# Tuning a minibinder against a PIN domain protein

The target was a PIN domain-containing protein from Gammaproteobacteria.

Target sequence: MIIYFDASALIKSLIEEPGSISINNFLLEISRHEGTVIFATSAVTKAEIMAALSAIRRGRHLTQKRFENAVADFKIRWNAFFIPEVTSYLIDKAGEIGLNHKIKGCDAFQLASALEVETDIFISTDNDLNVAALEHGLFVWNPMTEPIPKIKDISTRAGILKK

Starting minibinder sequence: MSELKKKIRKKTEEVFAGESEEIIDRQFDVHAEFIERLQKQGASEEEILKRADAFVDQNDEIYRLGQ

Here is the predicted structure of the unmutated complex.
């Protein structure tokens, strides 16, 4: 099962903020389903996460120690994620998505990356991005607004999409 | 590829020692898929070995979360 996080969702696994409990409970649901997953994200997610952590620290919503731990934890997790290579093909796909959907360029790149890895569940808190992802046939979960999805519902949708 | 898959299988069996063969087989299959995806996009052997170790540790953490 391929689980895709954009930066808005991934940061909730690194620090305690709204939606973090839902992400953690989803990971627990996956662990009960014998834990056979590949986590994926885009190449730009690294830059987005580092900028977000820095902004939260400057806003004094993290101690220095918690900031350092979050950065270190992210670096370890990054090595375990599948990151699709940034190719001219992937950039061209992102450009097409940007032409056809009301989303930002970085969000178009997130969606292009998710399609490239054949994502089974797309996890993001961005409503416009999530509309675009749904239109491309992805199973979408917003951990801020929606209940934790059932594994069987993900597998059924992914089977239809991959055909 | 055969040598790398043998190393991956051995590591999977060590990390998930005491689990059923079905669990070990599922963990091996996803670990092998992760490595194959890295190879397909031209990752170096050094990068593959580094990420393979990180991947197995992440799957072990998720597995222990459900214990």
């Amino acid at each position: 099962m391929i689980i895709y996080f954009d930066a808005s969702a991934l940061i909730k696994s690194l620090i305690e903020e709204p939606g973090s409990i839902s992400i953690n409970n989803f990971l627990l649901e996956i662990s009960r389903h014998e834990g056979t997953v590949i986590f994926a994200t885009s190449a730009v997610t690294k830059a987005e996460i580092m900028a977000a952590l820095s902004a939260i620290r400057r806003g004094r919503h993290l101690t220095q120690k918690r900031f350092e731990n979050a950065v270190a934890d992210f670096k370890i997790r990054w090595n375990a994620f599948f990151i699709p290579e940034v190719t001219s093909y992937l950039i061209d796909k992102a450009g097409e998505i940007g032409l056809n959907h009301k989303i930002k360029g970085c969000d178009a790149f997130q969606l292009a990356s998710a399609l490239e890895v054949e994502t089974d569940i797309f996890i993001s808190t961005d409503n416009d991005l999530n509309v675009a992802a749904l239109e491309h046939g992805l199973f979408v979960w917003n951990p801020m607004t929606e209940p934790i999805p059932k594994i069987k519902d993900i597998s059924t949708r992914a089977g239809i999409l991959k055909k | 590829m055969s040598e790398l898959k043998k190393k991956i299988r051995k590591k999977t069996e060590e990390v998930f020692a005491g689990e059923s063969e079905e669990i070990i087989d599922r963990q091996f299959d996803v670990h092998a898929e992760f490595i194959e995806r890295l190879q397909k996009q031209g990752a170096s052997e050094e990068e593959i070995l580094k990420r393979a170790d990180a991947f197995v540790d992440q799957n072990d953490e998720i597995y222990r979360l459900g214990q």

All structures, and all judgments of whether a change strengthened, weakened or preserved binding, were computed rather than measured.

## Design 1: R37I and F55Y

On this prediction, R37I with F55Y would make binding far weaker than in the starting design. Arg37, on the binder's second helix, had rested against target Phe82 and hydrogen-bonded to the backbone of target Val117. Phe55, on the third helix, had touched target Ile38.

Isoleucine cannot make that hydrogen bond, and tyrosine may have brought a hydroxyl into a greasy spot. The variant could not be placed reliably on the target, so both explanations remained guesses.

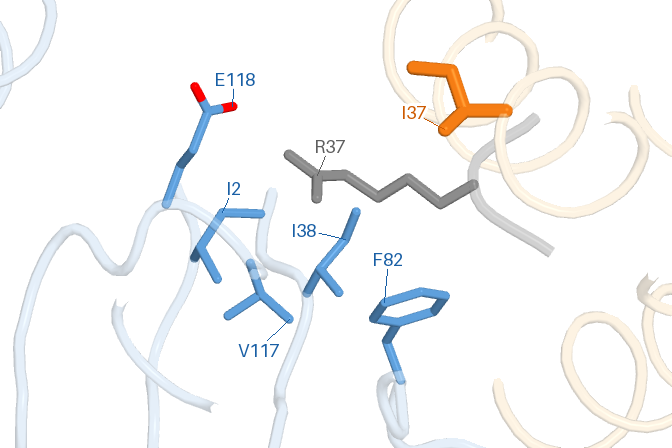
R37I laid onto the earlier design's pose, with the old side chain gray, the new one orange and target residues, including Phe82 and Val117, blue. The close-ups each come from a single predicted structure, whose polar contacts are dashed; the text follows the consensus of the predictions, so the two can differ.

## Design 2: Q41M and A54P

The Q41M and A54P variant was predicted to bind far less strongly than the starting design. Binder Gln41, in helix 2, had lain against target Phe82, Pro84 and Glu85 while hydrogen-bonding to the backbone of Ile83 and Glu85. Binder Ala54, in helix 3, had nestled against target Asn79 and Ala80.

No dependable complex emerged. Methionine lacks glutamine's amide and proline tends to break helices, so either replacement could have done the damage.

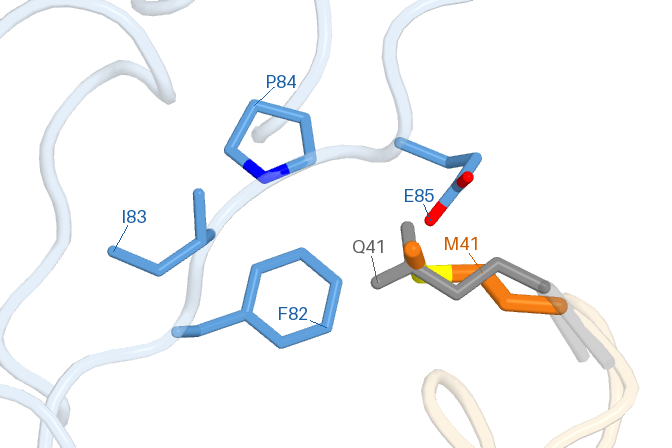
Q41M superimposed on the earlier design's pose, beside target Phe82, Ile83, Pro84 and Glu85.

## Design 3: F34Y and Q41R

Predicted affinity for the F34Y and Q41R variant went down sharply, and its position on the target was uncertain. Phe34, in the binder's helix 2, had sat among target Ile38, Ala80, Phe81 and Phe82, a nonpolar patch where an added hydroxyl might be costly to bury. Arginine, for its part, may have been too long to reproduce the backbone hydrogen bonds of binder Gln41.

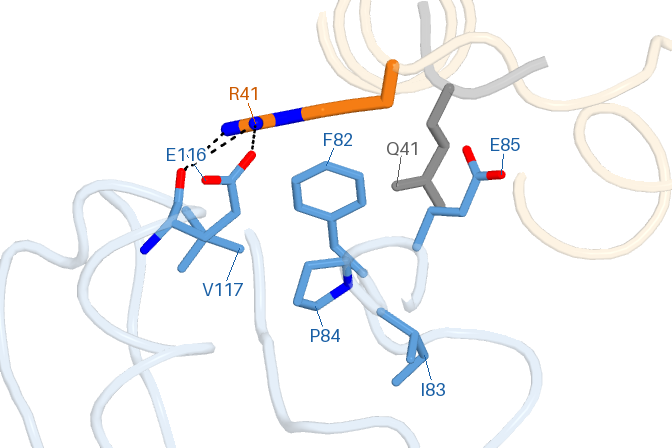
Q41R with nearby target residues, including Phe82, Ile83, Glu85 and Glu116.

## Design 4: F55P

The F55P variant was expected to bind far less tightly than the starting design, and it yielded no trustworthy complex. The replacement removed the ring that had met target Ile38 and put a proline inside binder helix 3. Proline lacks the backbone NH that helices rely on, so a distorted helix may have mattered as much as the missing ring.

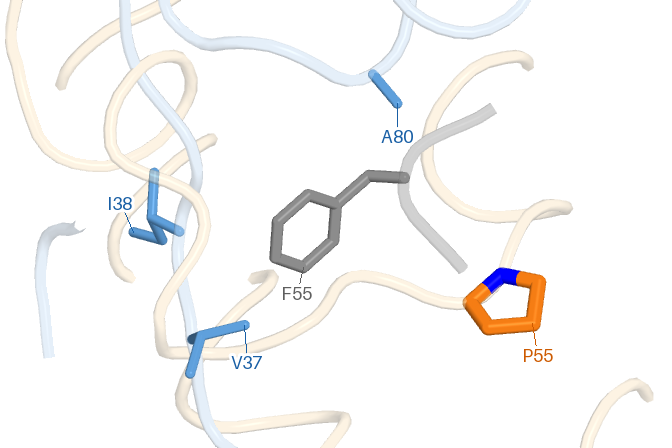
F55P overlaid on the earlier design's pose, near target Val37, Ile38 and Ala80.

## Design 5: F34Y and Q58R

By the prediction, F34Y with Q58R would weaken binding greatly. Binder Gln58, in helix 3, had leaned on target Phe39 and Ala80, so both replacements brought extra polarity or charge toward nonpolar surface. No reliable arrangement was found to show the new contacts. Tyrosine at binder position 34 had now featured in two large losses, though never alone.

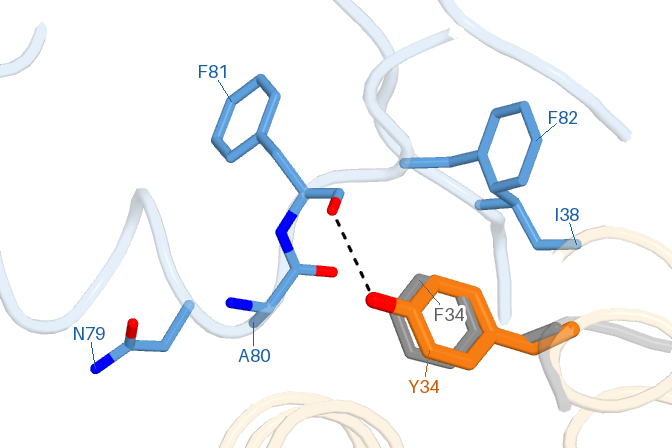
F34Y among target Ile38, Asn79, Ala80, Phe81 and Phe82.

## Design 6: I62Y and G66Q

As modelled, the I62Y and G66Q variant bound less strongly than the starting design, which remained the best so far. Near the end of binder helix 3, Ile62 had fitted against target Ser31 and Phe39, whereas tyrosine only grazed Ser31. Binder Gln66 reached target Leu28, Ser31 and Arg32, but the hydrogen bond from the glycine's backbone to Ser31 was gone.

Elsewhere, binder Gln27 and Phe55 picked up target Thr36, while contacts including the salt bridge from binder Arg26 to target Glu34 disappeared. The bulkier side chains may have shifted the binder's seating.

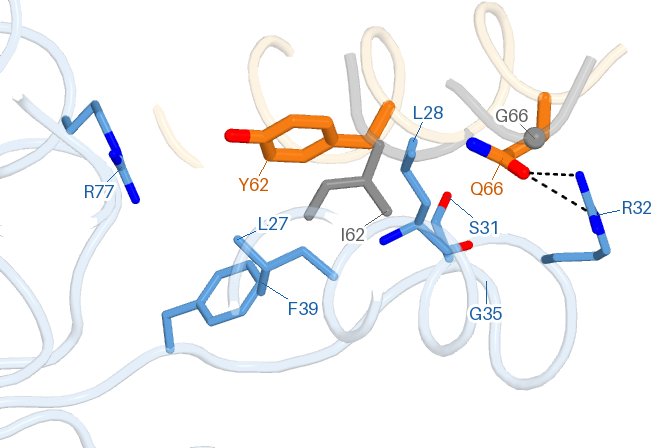
I62Y and G66Q beside target Leu28, Ser31, Arg32 and Phe39.

## Design 7: D29A and V30S

Predicted affinity for the D29A and V30S variant went up. In binder helix 2, Val30 had touched target Thr36 and Ile38. Serine kept the Thr36 contact and hydrogen-bonded to the backbone of target Val37, suggesting that this strand had a polar group available for a small partner. Binder Asp29 had made no lasting contact, and alanine merely brushed Thr36.

Binder Glu33 also gained a hydrogen bond to target Thr36, and binder Arg37 reached target Ile2, although the salt bridge from binder Arg26 to target Glu34 became simple packing. Neither replacement could be credited alone. Both were carried forward in the new best design so far.

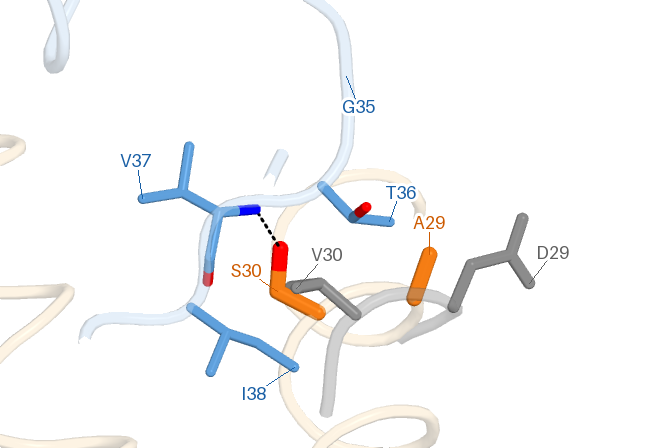
V30S and D29A alongside target Gly35, Thr36, Val37 and Ile38.

## Design 8: S30V and Q58I

The S30V and Q58I variant was expected to bind much less tightly than the best design so far. Restoring valine at binder position 30 gave packing along target Thr36, Val37 and Ile38 but sacrificed the backbone hydrogen bond. Binder Gln58, which by now touched target Phe39, Ala80 and Phe81, became an isoleucine that met Arg77 and Ala80 and missed both aromatic residues. Either loss could have explained the drop.

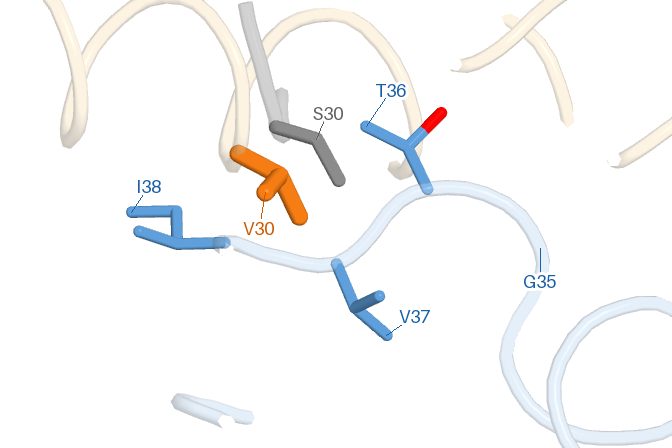
S30V next to target Thr36, Val37 and Ile38.

## Design 9: R51Y and F55H

On this prediction, R51Y with F55H would make binding far weaker. Arg51, in binder helix 3, had hydrogen-bonded to the backbone of target Trp78 and lain against Asn79, a reach that rigid tyrosine might not match. Histidine also offered target Ile38 a more polar partner than binder Phe55 had. The modelled complex was too uncertain to check either idea.

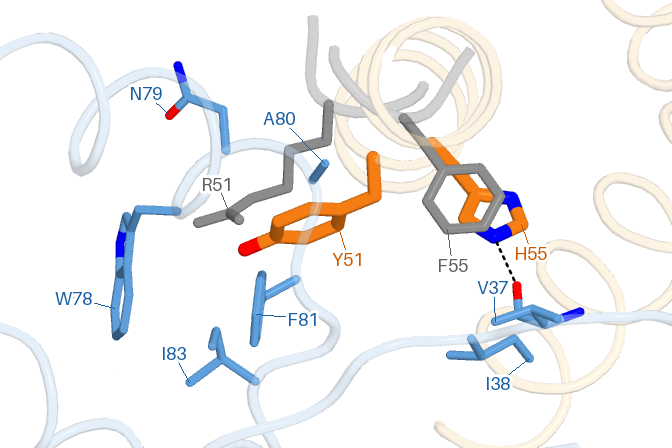
R51Y and F55H with target Ile38, Trp78, Asn79 and Phe81.

## Design 10: R26L

The R26L variant was computed to bind far less strongly than the best design so far. In binder helix 2, Arg26 had touched target Glu34, and leucine still met Glu34 as well as Gly35. Farther along the helix, however, binder Arg37 lost its contact with target Ile2 and its hydrogen bond to the Val117 backbone. A purely greasy side chain may have suited the acidic loop poorly, but the local contacts did not explain so large a loss.

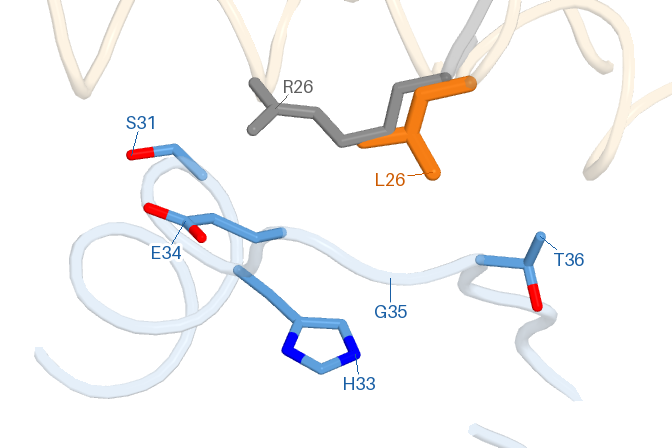
R26L near target His33, Glu34 and Gly35.

## Design 11: R37Q and Q41N

Predicted affinity for the R37Q and Q41N variant fell steeply. Both replacements shortened side chains on binder helix 2, and both kept contact with target Phe82. Yet binder Gln37 no longer reached target Ile2 or the Val117 backbone. Binder Asn41 retained the hydrogen bond to the backbone of target Ile83 but let go of Pro84 and Glu85. Polarity without sufficient reach was apparently not enough.

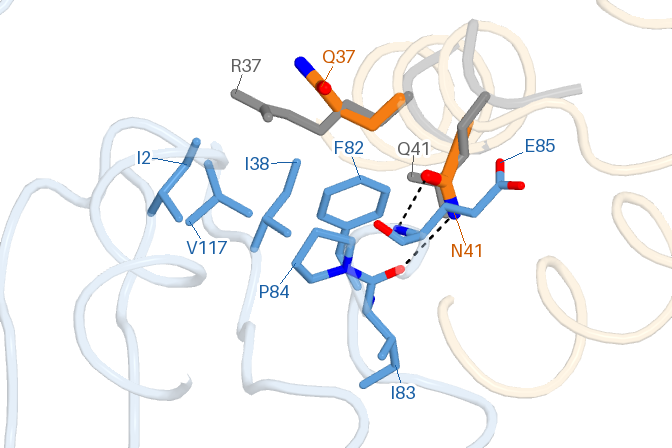
Q41N and R37Q with target Ile2, Phe82, Ile83, Glu85 and Val117.

## Design 12: S30L and F34Q

The S30L and F34Q variant was expected to bind far less tightly than the best design so far. Leucine could not supply the hydrogen bond from binder Ser30 to target Val37, and glutamine put an amide where binder Phe34 had covered the nonpolar patch around target Ile38 and Phe82. Both were plausible mismatches, though no credible binding geometry emerged to confirm them.

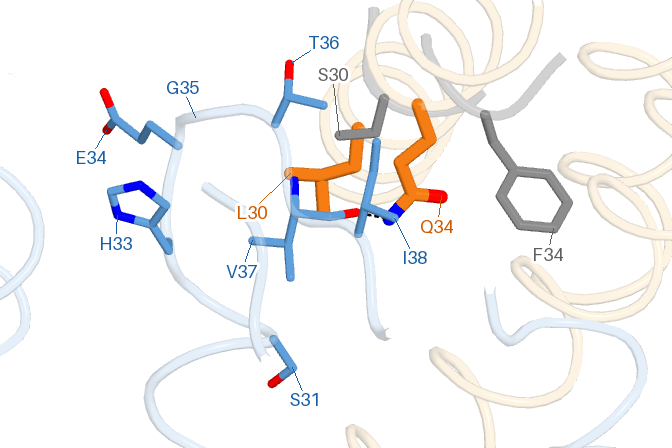
F34Q and S30L beside target Glu34, Thr36, Val37 and Ile38.

## Design 13: Q58L

According to the prediction, Q58L would make binding stronger. Leucine in binder helix 3 touched the same target residues as glutamine had, Phe39, Ala80 and Phe81, probably matching their nonpolar character without the cost of burying an amide. A salt bridge also formed between binder Glu61 and target Arg77.

Shape seemed to matter too, since the isoleucine in design 8, albeit accompanied by another replacement, had missed both phenylalanines. Q58L joined D29A and V30S in the best design so far.

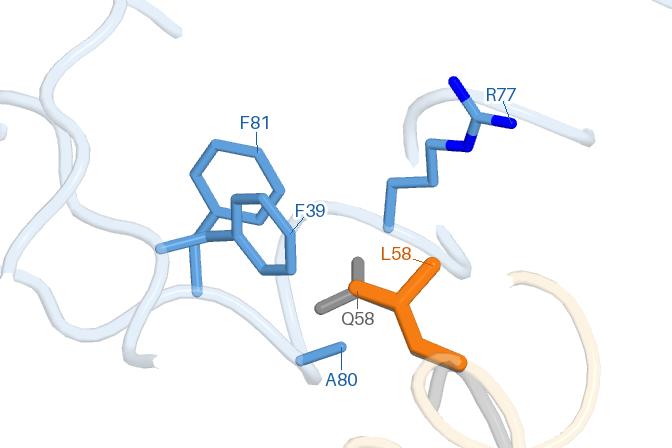
Q58L among target Phe39, Arg77, Ala80 and Phe81.

## Design 14: R26H

The R26H variant was predicted to bind about as strongly as the best design so far, and it was not kept. Like arginine, binder His26 touched target Glu34. It also met Gly35 and hydrogen-bonded to the backbone of His33 and Glu34, while binder Ile62 reached target Leu27. Set beside the leucine result, this suggested that the target loop favored a polar partner but did not require arginine.

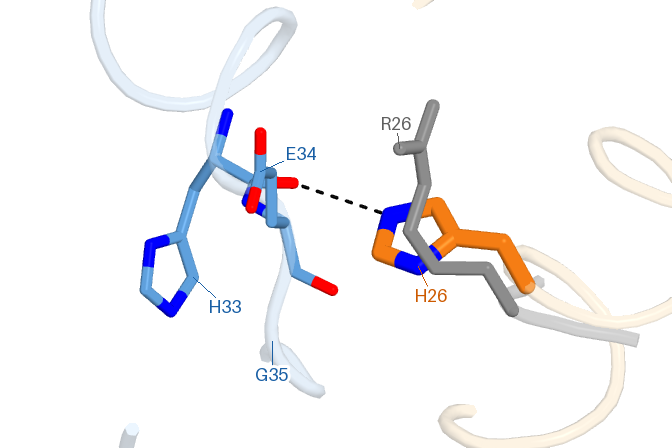
R26H beside target His33, Glu34 and Gly35.

## Design 15: A54I and E61D

Predicted affinity for the A54I and E61D variant stayed about the same, and neither replacement was retained. In binder helix 3, Ile54 kept alanine's contact with target Asn79 and exchanged Ala80 for Ile76. The shorter binder Asp61 lost the salt bridge to target Arg77.

Binder Arg26 and Gln27 gained hydrogen bonds to the target backbone at Arg32 and Ser31, respectively, while binder Gln41 lost its Pro84 contact and Glu85 hydrogen bond. Gains and losses may have cancelled.

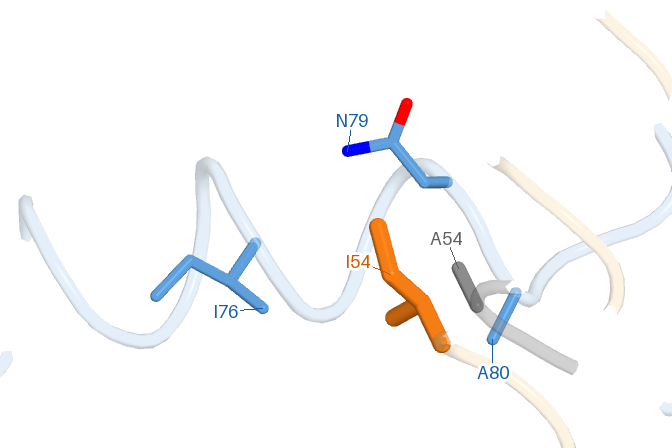
A54I with target Ile76, Asn79 and Ala80.

## Design 16: Y63Q

The Y63Q variant was expected to bind less tightly than the best design so far. Tyr63, late in binder helix 3, had only skimmed target Ser31, and glutamine formed a hydrogen bond to it. Nearby, binder Ile62 and Leu65 picked up target Leu27 and Asn24, respectively.

Farther away, binder Gln41 lost its contact with target Pro84 and its bond to the Glu85 backbone, and binder Arg51 lost its bond to the backbone of target Trp78. These distant losses may have outweighed the local gains.

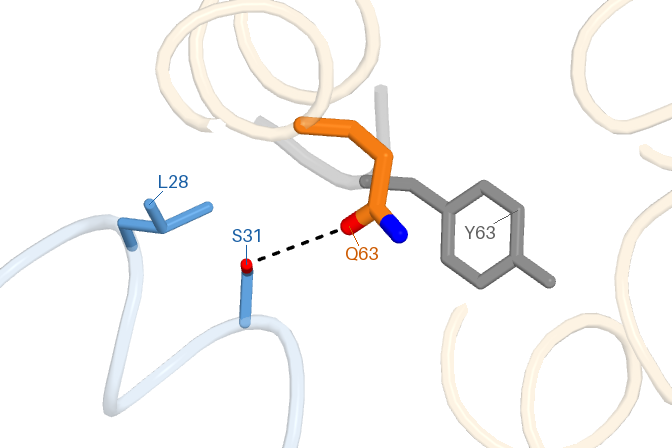
Y63Q near target Leu28 and Ser31.

## Design 17: S30K and I62Q

On this prediction, S30K with I62Q would leave binding about the same, and the pair was not adopted. Binder Lys30 still touched target Thr36 but hydrogen-bonded to the backbone of Glu34 instead of Val37, perhaps a fair exchange. Binder Gln62 kept isoleucine's contact with target Phe39 and lost Ser31, which binder Leu65 picked up. Other packing also shifted, including binder Phe34 parting from target Ala80, with no clear net cost.

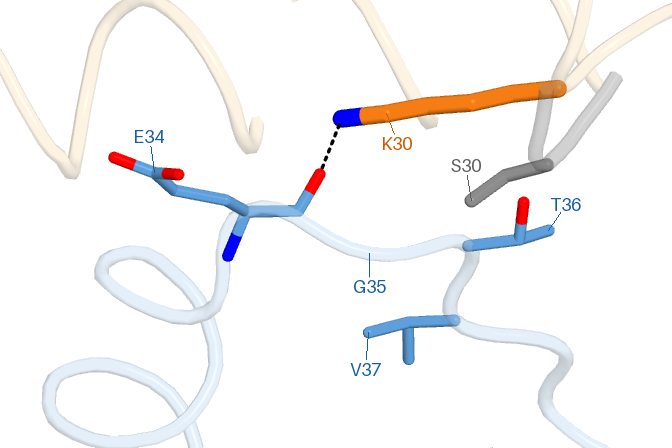
S30K alongside target Glu34, Gly35, Thr36 and Val37.

## What this target wants from a binder

The best design overall was design 13, which carried D29A, V30S and Q58L. It was predicted to bind far better than the starting design, with a confidently modelled interface.

Final sequence: MSELKKKIRKKTEEVFAGESEEIIDRQFASHAEFIERLQKQGASEEEILKRADAFVDLNDEIYRLGQ

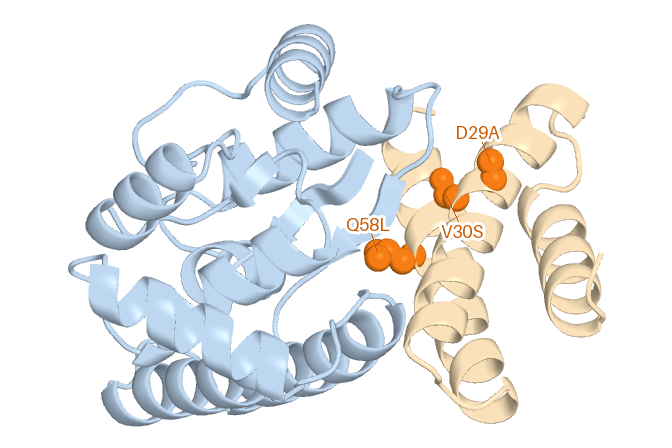
The whole final complex, with the target pale blue, the binder pale orange and side chains that differ from the start as orange spheres.

The predictions favored a nonpolar center. Binder Phe34 and Phe55 met target Ile38, binder Phe34 and Leu38 covered target Phe82, and binder Leu58 lay against target Phe39, Ala80 and Phe81. Leucine at position 58 was the only gain traced to a single replacement.

Around that center, they favored polar side chains able to reach the target's backbone: binder Ser30 to Val37, Gln41 to Ile83 and Glu85, and Arg51 to Trp78 and Phe81. They also supported keeping the long Arg37 on the binder, and arginine or histidine at position 26. Binder positions 30, 54, 61 and 62 showed some latitude, accepting lysine, isoleucine, aspartate and glutamine, respectively, in the pairs tried.

The predictions disfavored proline in binder helix 3, leucine at 26 and glutamine at 63. On the less certain evidence of paired replacements, they also argued against added polarity at 34 or 55, greasy side chains at 30, shorter or nonpolar ones at 37 and 41, and extra bulk at 62 and 66.